Mutating a minibinder against ComEA

The target is competence protein ComEA from Pelagibaculum spongiae.

Target sequence: MATAESSTKSTLAQTAVQAESVIDINQASAEQIADALKGVGLSKAQAIVAYREVHGPFVKAEELIKVKGIGQSTVAKNIQRIQINLQ

Starting binder sequence: SKESIVEYVEFLLELGREASPREYRIVRREAFSIARAYRRGELSDKEAEEELSKIFLRLLRAQ

Backbone model:
Amino acid sequence: MATAESSTKSTLAQTAVQAESVIDINQASAEQIADALKGVGLSKAQAIVAYREVHGPFVKAEELIKVKGIGQSTVAKNIQRIQINLQ
Amino acid sequence: SKESIVEYVEFLLELGREASPREYRIVRREAFSIARAYRRGELSDKEAEEELSKIFLRLLRAQ
């Protein structure tokens, strides 16, 4: 009985570690984006959410470069933290 | 253009934030509703700009 729970716990712990570092760029608020992404303050985070409301959800992380104030270096340093939710 | 609408929305969000947390939430709700209608093709560029301008005028008069 206890053995099965241990295996499940280990799997969930690995998933939780990855998910803990990641935000869904299409669901996150400007405040959440600013808190999670390095080099992205509240003004840049507001630009991200304004962009997605006008253009629709991001399909891939490199599209963030189209947002004013977000360059390739900013996307690259944050790539591990950016999730694109397709569901 | 989509770029000009994005910039107008950003501008209004910044003004709302400078006014108060309450104004920011109201402006965000209204501006995003306009942005989504624009994206769906329900508003022309001019119509979207006109709707966003109503928010701007209110902010100038209120605080």

Nothing here is measured in a lab: every structure and every effect on binding is a computed prediction.

Step 1. The template, meaning the best design so far, is at first the starting binder. Would K2V/A35S/R39L be worth keeping? Result: No, predicted binding declines sharply. In the template, Lys2 rests on target Val54 and His55, Ala35 meets target Glu53 and Val54, and Arg39 hydrogen-bonds to the backbone of that Glu53. A leucine side chain cannot make this bond, which may contribute, but the variant cannot be placed reliably on the target, so its contacts are unknown.

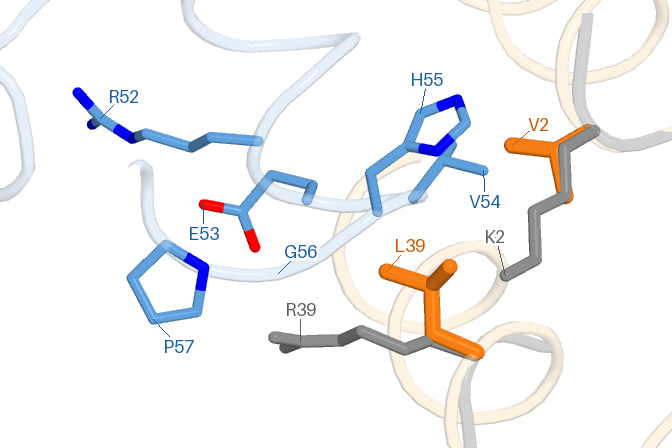
R39L and K2V overlaid on the template's pose near target Glu53 to Gly56, with old side chains gray, new ones orange and target residues blue. Dashes in these pictures mark polar contacts in a single prediction; only those that persist from model to model count as bonds in the text.

Step 2. Is the predicted effect of K2L/E10F on affinity enhancing, neutral or detrimental? Result: Strongly detrimental. On the binder's first helix, Lys2 lies against target Val54 and His55, and Glu10 against target Ala47. Hydrophobic replacements might seem to suit valine and alanine, yet no dependable binding mode emerges. Phenylalanine may be too bulky here, or the lysine may be missed.

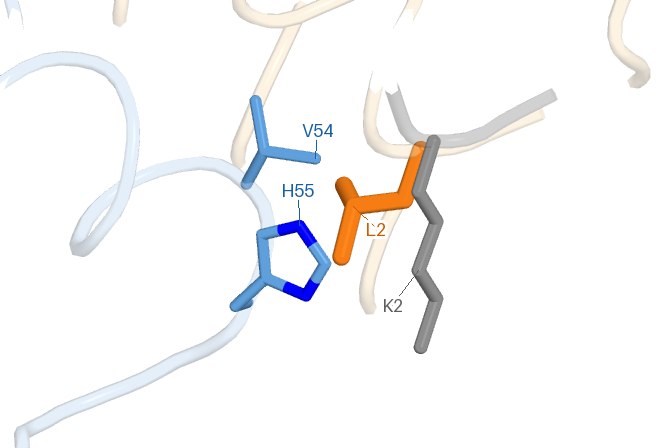
K2L laid onto the template's pose beside target Val54 and His55.

Step 3. Might F32K/R36K/Y38E be expected to bind more poorly? Result: Yes, far poorer binding is expected. On the binder's second helix, Phe32 covers target Val49 and Glu53, Arg36 forms a salt bridge with that glutamate, and Tyr38 leans on target Val54. The new contacts are uncertain, but exchanging two aromatic rings for charges plausibly deprives the valines of nonpolar cover.

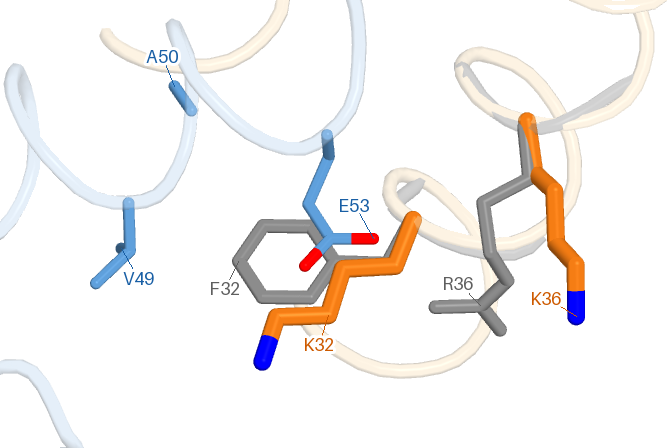
F32K and R36K superimposed on the template's pose near target Val49, Ala50 and Glu53.

Step 4. Is K2R/V6I/R39S predicted to be worse at binding than the template? Result: Yes, much worse. Binder Val6 nestles among target Ala50, Tyr51 and Val54, where isoleucine could be crowded. Serine is probably too short to replace binder Arg39 along target Glu53 to Gly56. With Lys2 also changed and the variant's placement doubtful, no single mutation can be blamed.

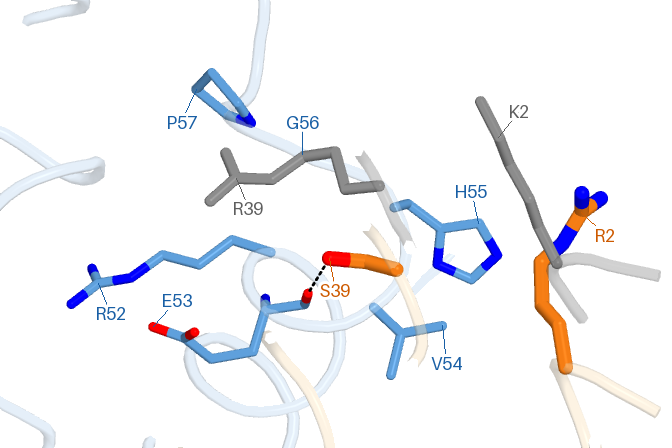
R39S and K2R beside the target stretch from Arg52 to Pro57.

Step 5. Is it true that E14N/F32R/Y38D would leave binding unaffected? Result: No, predicted binding drops steeply. Binder Glu14 only grazes target Ser43 and Gln46, whereas Phe32 and Tyr38 sit on target Val49 and Val54, respectively. No convincing complex is found. As in step 3, putting charges against these valines is a likely cost.

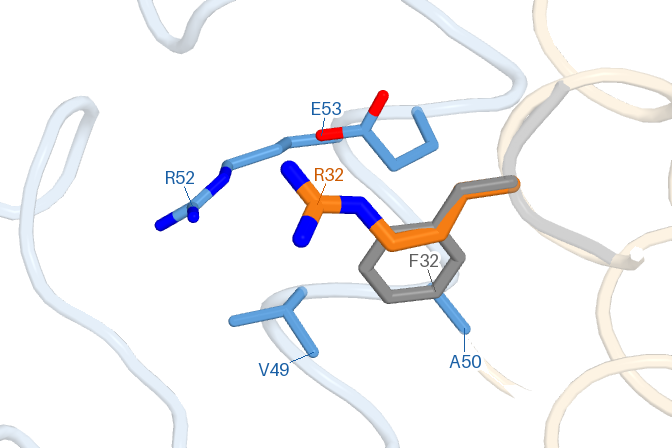
F32R set onto the template's pose near target Val49, Arg52 and Glu53.

Step 6. If E14Q/R17V were adopted, would it be worth keeping? Result: Yes, predicted binding improves greatly, and this becomes the template. Binder Gln14 now hydrogen-bonds to target Ser43, which glutamate hardly reached; its neutral amide can both donate and accept such bonds. Binder Val17 keeps arginine's contact with target Leu42, a natural nonpolar pairing, while giving up the hydrogen bond to target Gln46. Either mutation, or both, could supply the gain.

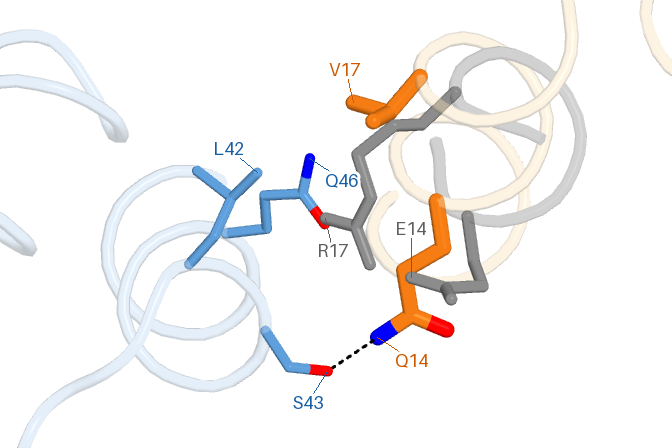
R17V and E14Q with target Leu42, Ser43 and Gln46.

Step 7. How would you classify Q14N/F32Y/R39H: enhancing, neutral or detrimental? Result: Highly detrimental to predicted affinity. The template's Gln14 bonds to target Ser43, and its Arg39 now bonds to the backbone of both target Arg52 and Glu53. The shorter replacements may reach neither site, while Tyr32 adds a hydroxyl to the ring that meets target Val49. These are inferences, since the variant's pose is unreliable.

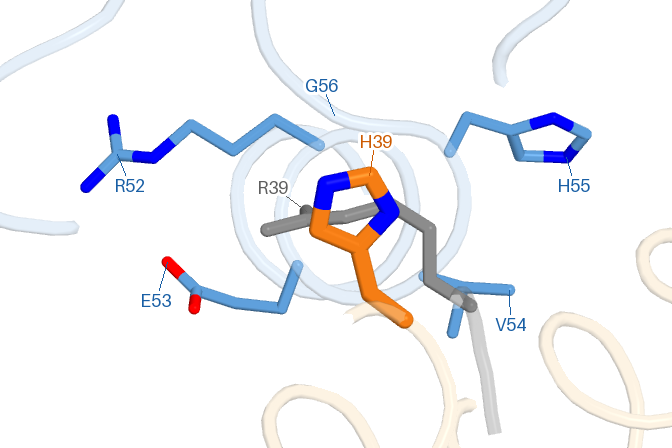
R39H next to target Arg52 through Gly56.

Step 8. Should we expect V6I/V9G/F32K to bind more poorly? Result: Yes, by a wide margin in the prediction. Binder Val6 and Val9 both press on target Ala50, and Phe32 covers the neighboring target Val49. Glycine removes a side chain and tends to loosen helices, while lysine replaces a broad ring with a flexible charge. This nonpolar cluster probably suffers, though no trustworthy structure shows how.

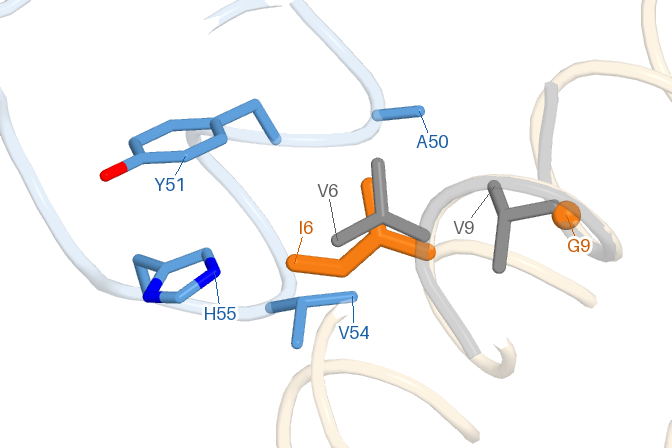
V6I and V9G overlaid on the template's pose near target Ala50, Tyr51 and Val54.

Step 9. Is K2R/Q14N/A35E a worse binder than the template? Result: Yes, it is predicted to be far worse, with no clear way of docking. Binder Ala35 fits against target Glu53 and Val54, so glutamate would bring bulk and negative charge next to another acid. Shortening Gln14 could also break its bond to target Ser43. The part played by Arg2 cannot be separated.

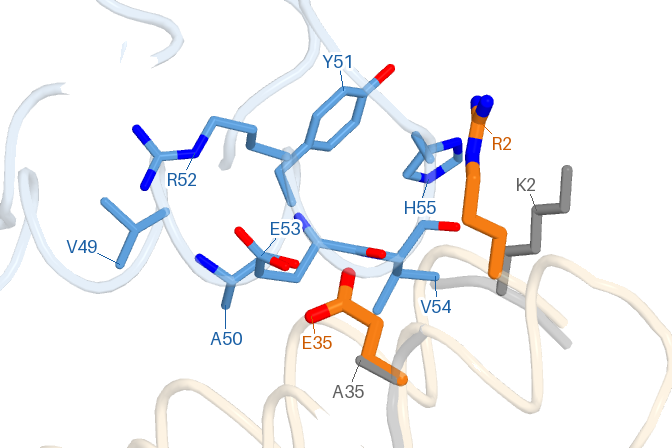
K2R and A35E placed on the template's pose by target Glu53, Val54 and His55.

Step 10. Would V9P/E10L leave binding as it is? Result: No, computed binding falls a long way. Binder Val9 touches target Ala50, and in this template Glu10 both contacts target Ala47 and forms a salt bridge with target Lys68. Leucine cannot keep that bridge, but proline is an obvious suspect because it interrupts a helix's backbone hydrogen bonding. The variant's own contacts remain unresolved.

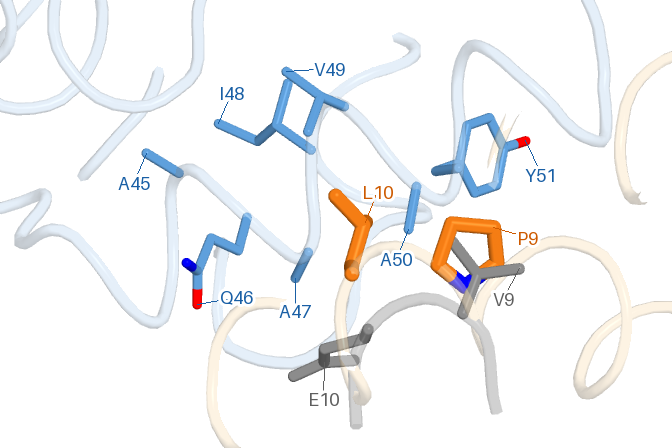
E10L and V9P laid over the template's pose near target Gln46, Ala47 and Ala50.

Step 11. Would K2Y/Y24F/A35E be worth adopting? Result: No, modelled binding declines heavily, leaving no credible pose. Binder Tyr24, which lies on target Glu31, loses its hydroxyl, and a ring replaces Lys2 beside target Val54 and His55. Glutamate again takes the place of binder Ala35, so repulsion from target Glu53 is a possible cause shared with step 9.

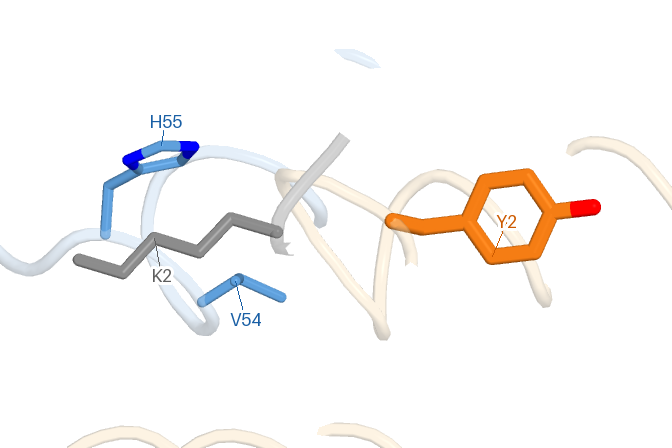
K2Y superimposed on the template's pose at target Val54 and His55.

Step 12. Is L13G/Q14M enhancing, neutral or detrimental? Result: Severely detrimental to expected affinity. Binder Leu13 rests on target Gln46, and Gln14 bonds to target Ser43. Glycine offers no side chain for packing, and methionine has no amide. Although the new arrangement is uncertain, both neighboring contacts are probably weakened.

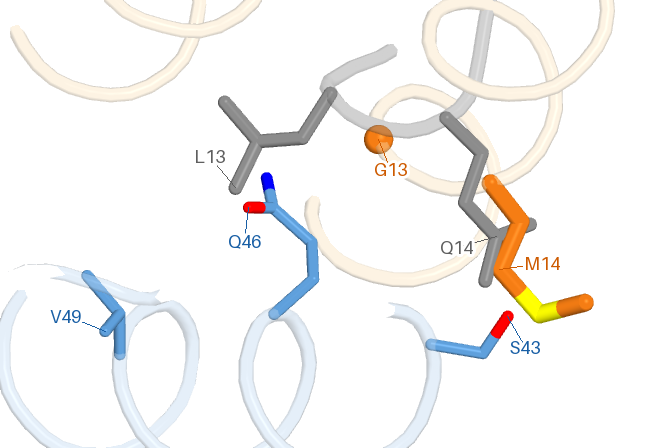
Q14M and L13G with target Ser43, Gln46 and Val49.

Step 13. Might E10V/F56E/L60K be expected to bind more poorly? Result: No, it is predicted to bind better and becomes the template. Binder Val10 keeps the contact with target Ala47 but loses the salt bridge to target Lys68, so that bridge appears dispensable. A compact nonpolar group may suit the alanine. Positions 56 and 60, on the binder's third helix, have no steady target contact before or after, so contacts cannot explain any share they have.

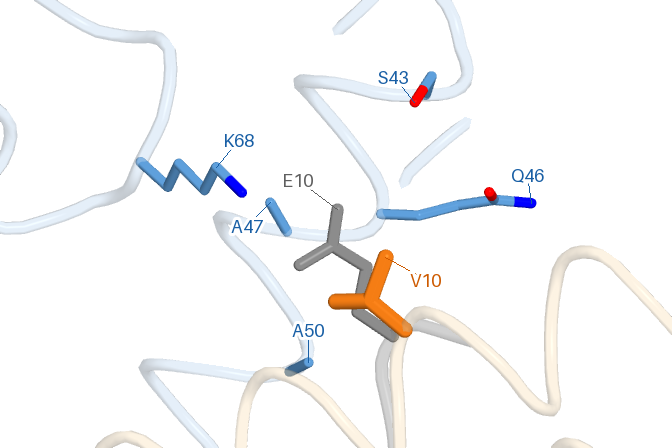
E10V among target Gln46, Ala47, Ala50 and Lys68.

Step 14. Is S4A/L13M/V17Y worse at binding than the template? Result: No, it is computed to be better, and all three mutations carry forward. Binder Val17 by now only brushes target Gln46, whereas Tyr17 reaches target Leu42, plausibly giving it broad nonpolar cover. Met13 retains leucine's contact with target Gln46. Binder position 4 stays out of the interface, though alanine may steady the helix. The individual contributions are unknown.

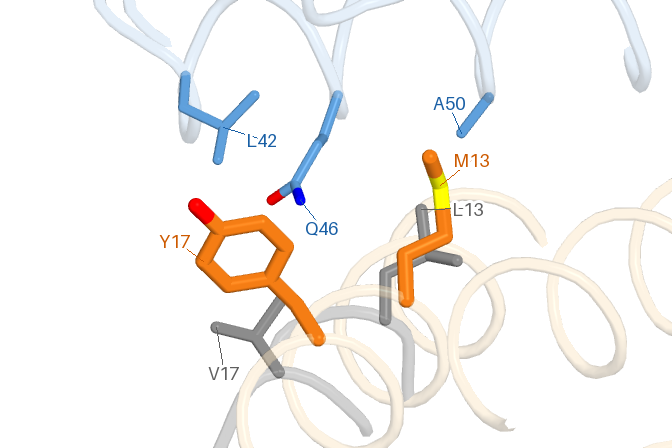
L13M and V17Y with target Leu42, Gln46 and Ala50.

Step 15. Is it true that E7A/A19I/S33A would leave binding unaffected? Result: No, predicted binding rises, making this the new template. Binder Glu7 has only a marginal contact with target Lys68, which Ala7 lacks, and positions 19 and 33 make no lasting target contact in either form. The contacts do not explain this gain; better helix stability is one possibility.

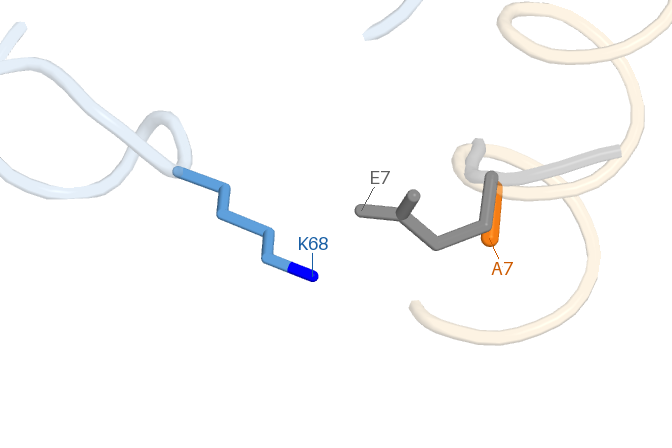
E7A shown with target Lys68.

Step 16. If R36M/Y38W were introduced, would it be worth keeping? Result: No, predicted binding is much weaker. Methionine cannot reproduce binder Arg36's salt bridge to target Glu53, and tryptophan may be too large for the place Tyr38 occupies against target Val54. Without a reliable model of the complex, either explanation remains open.

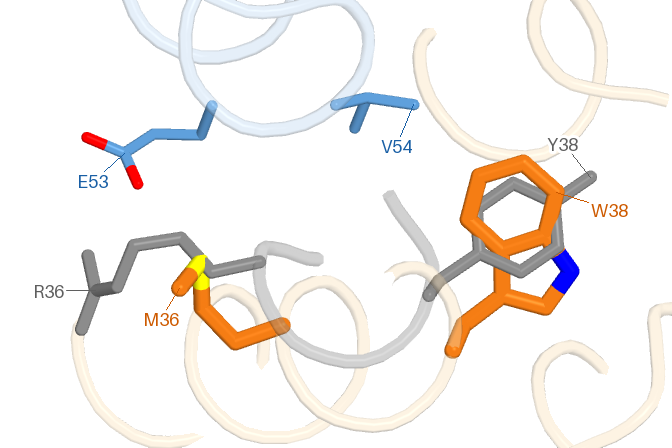
Y38W and R36M beside target Glu53 and Val54.

Step 17. Would you class V6E/Y24N/A35Y as enhancing, neutral or detrimental? Result: Very detrimental to modelled affinity, with the binding mode left unclear. Glutamate would put a charge where binder Val6 meets target Ala50, Tyr51 and Val54, and tyrosine could overfill the space of binder Ala35. The template's Tyr24 now hydrogen-bonds to target Glu31 and Gln46, probably beyond asparagine's reach.

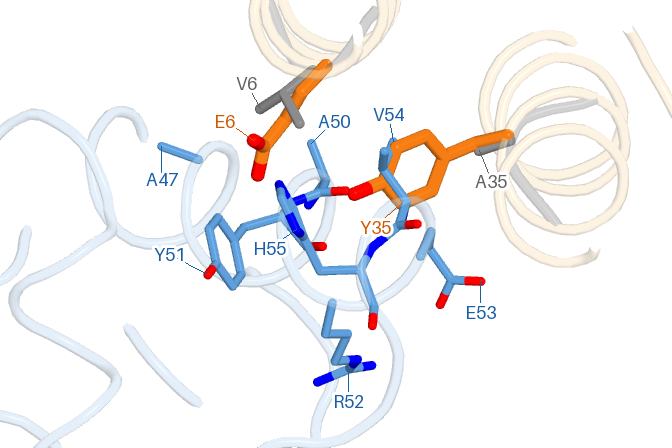
V6E and A35Y overlaid on the template's pose near target Ala50, Tyr51, Glu53 and Val54.

Step 18. Might K2T/F32Y/R39E bind more poorly? Result: Yes, far poorer binding is expected. Unlike binder Arg39, glutamate cannot donate hydrogen bonds to the backbone of target Arg52 and Glu53, and it may repel the latter's side chain. Threonine has less reach than Lys2 toward target Val54 and His55, and F32Y recurs from step 7. The pose is too uncertain to distinguish these effects.

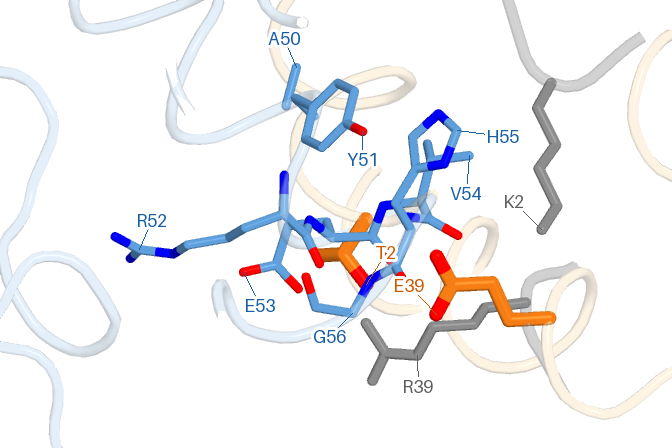
R39E and K2T set onto the template's pose along target Arg52 to Gly56.

The best design overall is the template from step 15, which is predicted to bind far better than the start and has a confidently modelled interface. It combines steps 6, 13, 14 and 15, giving S4A/E7A/E10V/L13M/E14Q/R17Y/A19I/S33A/F56E/L60K.

Final binder sequence: SKEAIVAYVVFLMQLGYEISPREYRIVRREAFAIARAYRRGELSDKEAEEELSKIELRLKRAQ

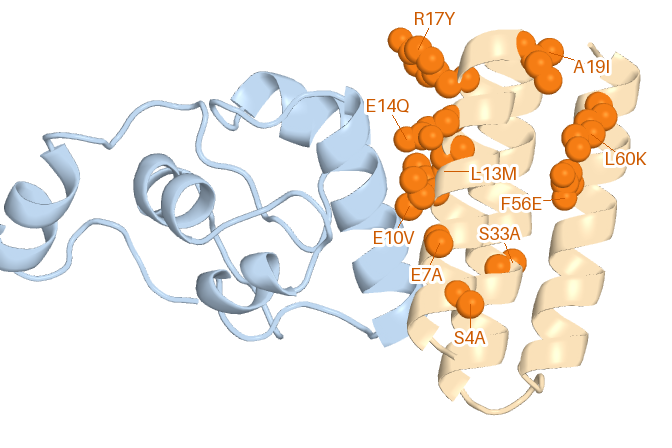
The whole final complex, with the target pale blue, the binder pale orange and side chains that differ from the start as orange spheres.

What does this target want from a binder? The predictions favor two helices that cover the target's helical surface from Leu42 to His55 with well-sized nonpolar groups. Binder Val6, Val9 and Val10 meet the patch formed by target Ala47, Ala50, Tyr51 and Val54. Aromatic Phe32 and Tyr38 cover target Val49 and Val54, with a small Ala35 between them, while Met13 lies on target Gln46 and Tyr17 on target Leu42.

Around this packing, the favored design has polar side chains long enough to reach their partners: binder Gln14 to target Ser43, Tyr24 to target Glu31 and Gln46, Arg36 to target Glu53, and Arg39 to the backbone of target Arg52 and Glu53. Binder Lys2 stays against target Val54 and His55.

Among the contact positions, predicted gains accompany changes at binder 10, 13, 14 and 17, whereas every variant altering 2, 6, 9, 24, 32, 35, 36, 38 or 39 fares far worse. The predictions argue against charges at 6, 32 or 38, bulk or acid at 35, glycine or proline within the first helix, and replacing the arginines at 36 and 39. Because every step combines mutations, these preferences are inferred from groups, and none is established for one residue alone.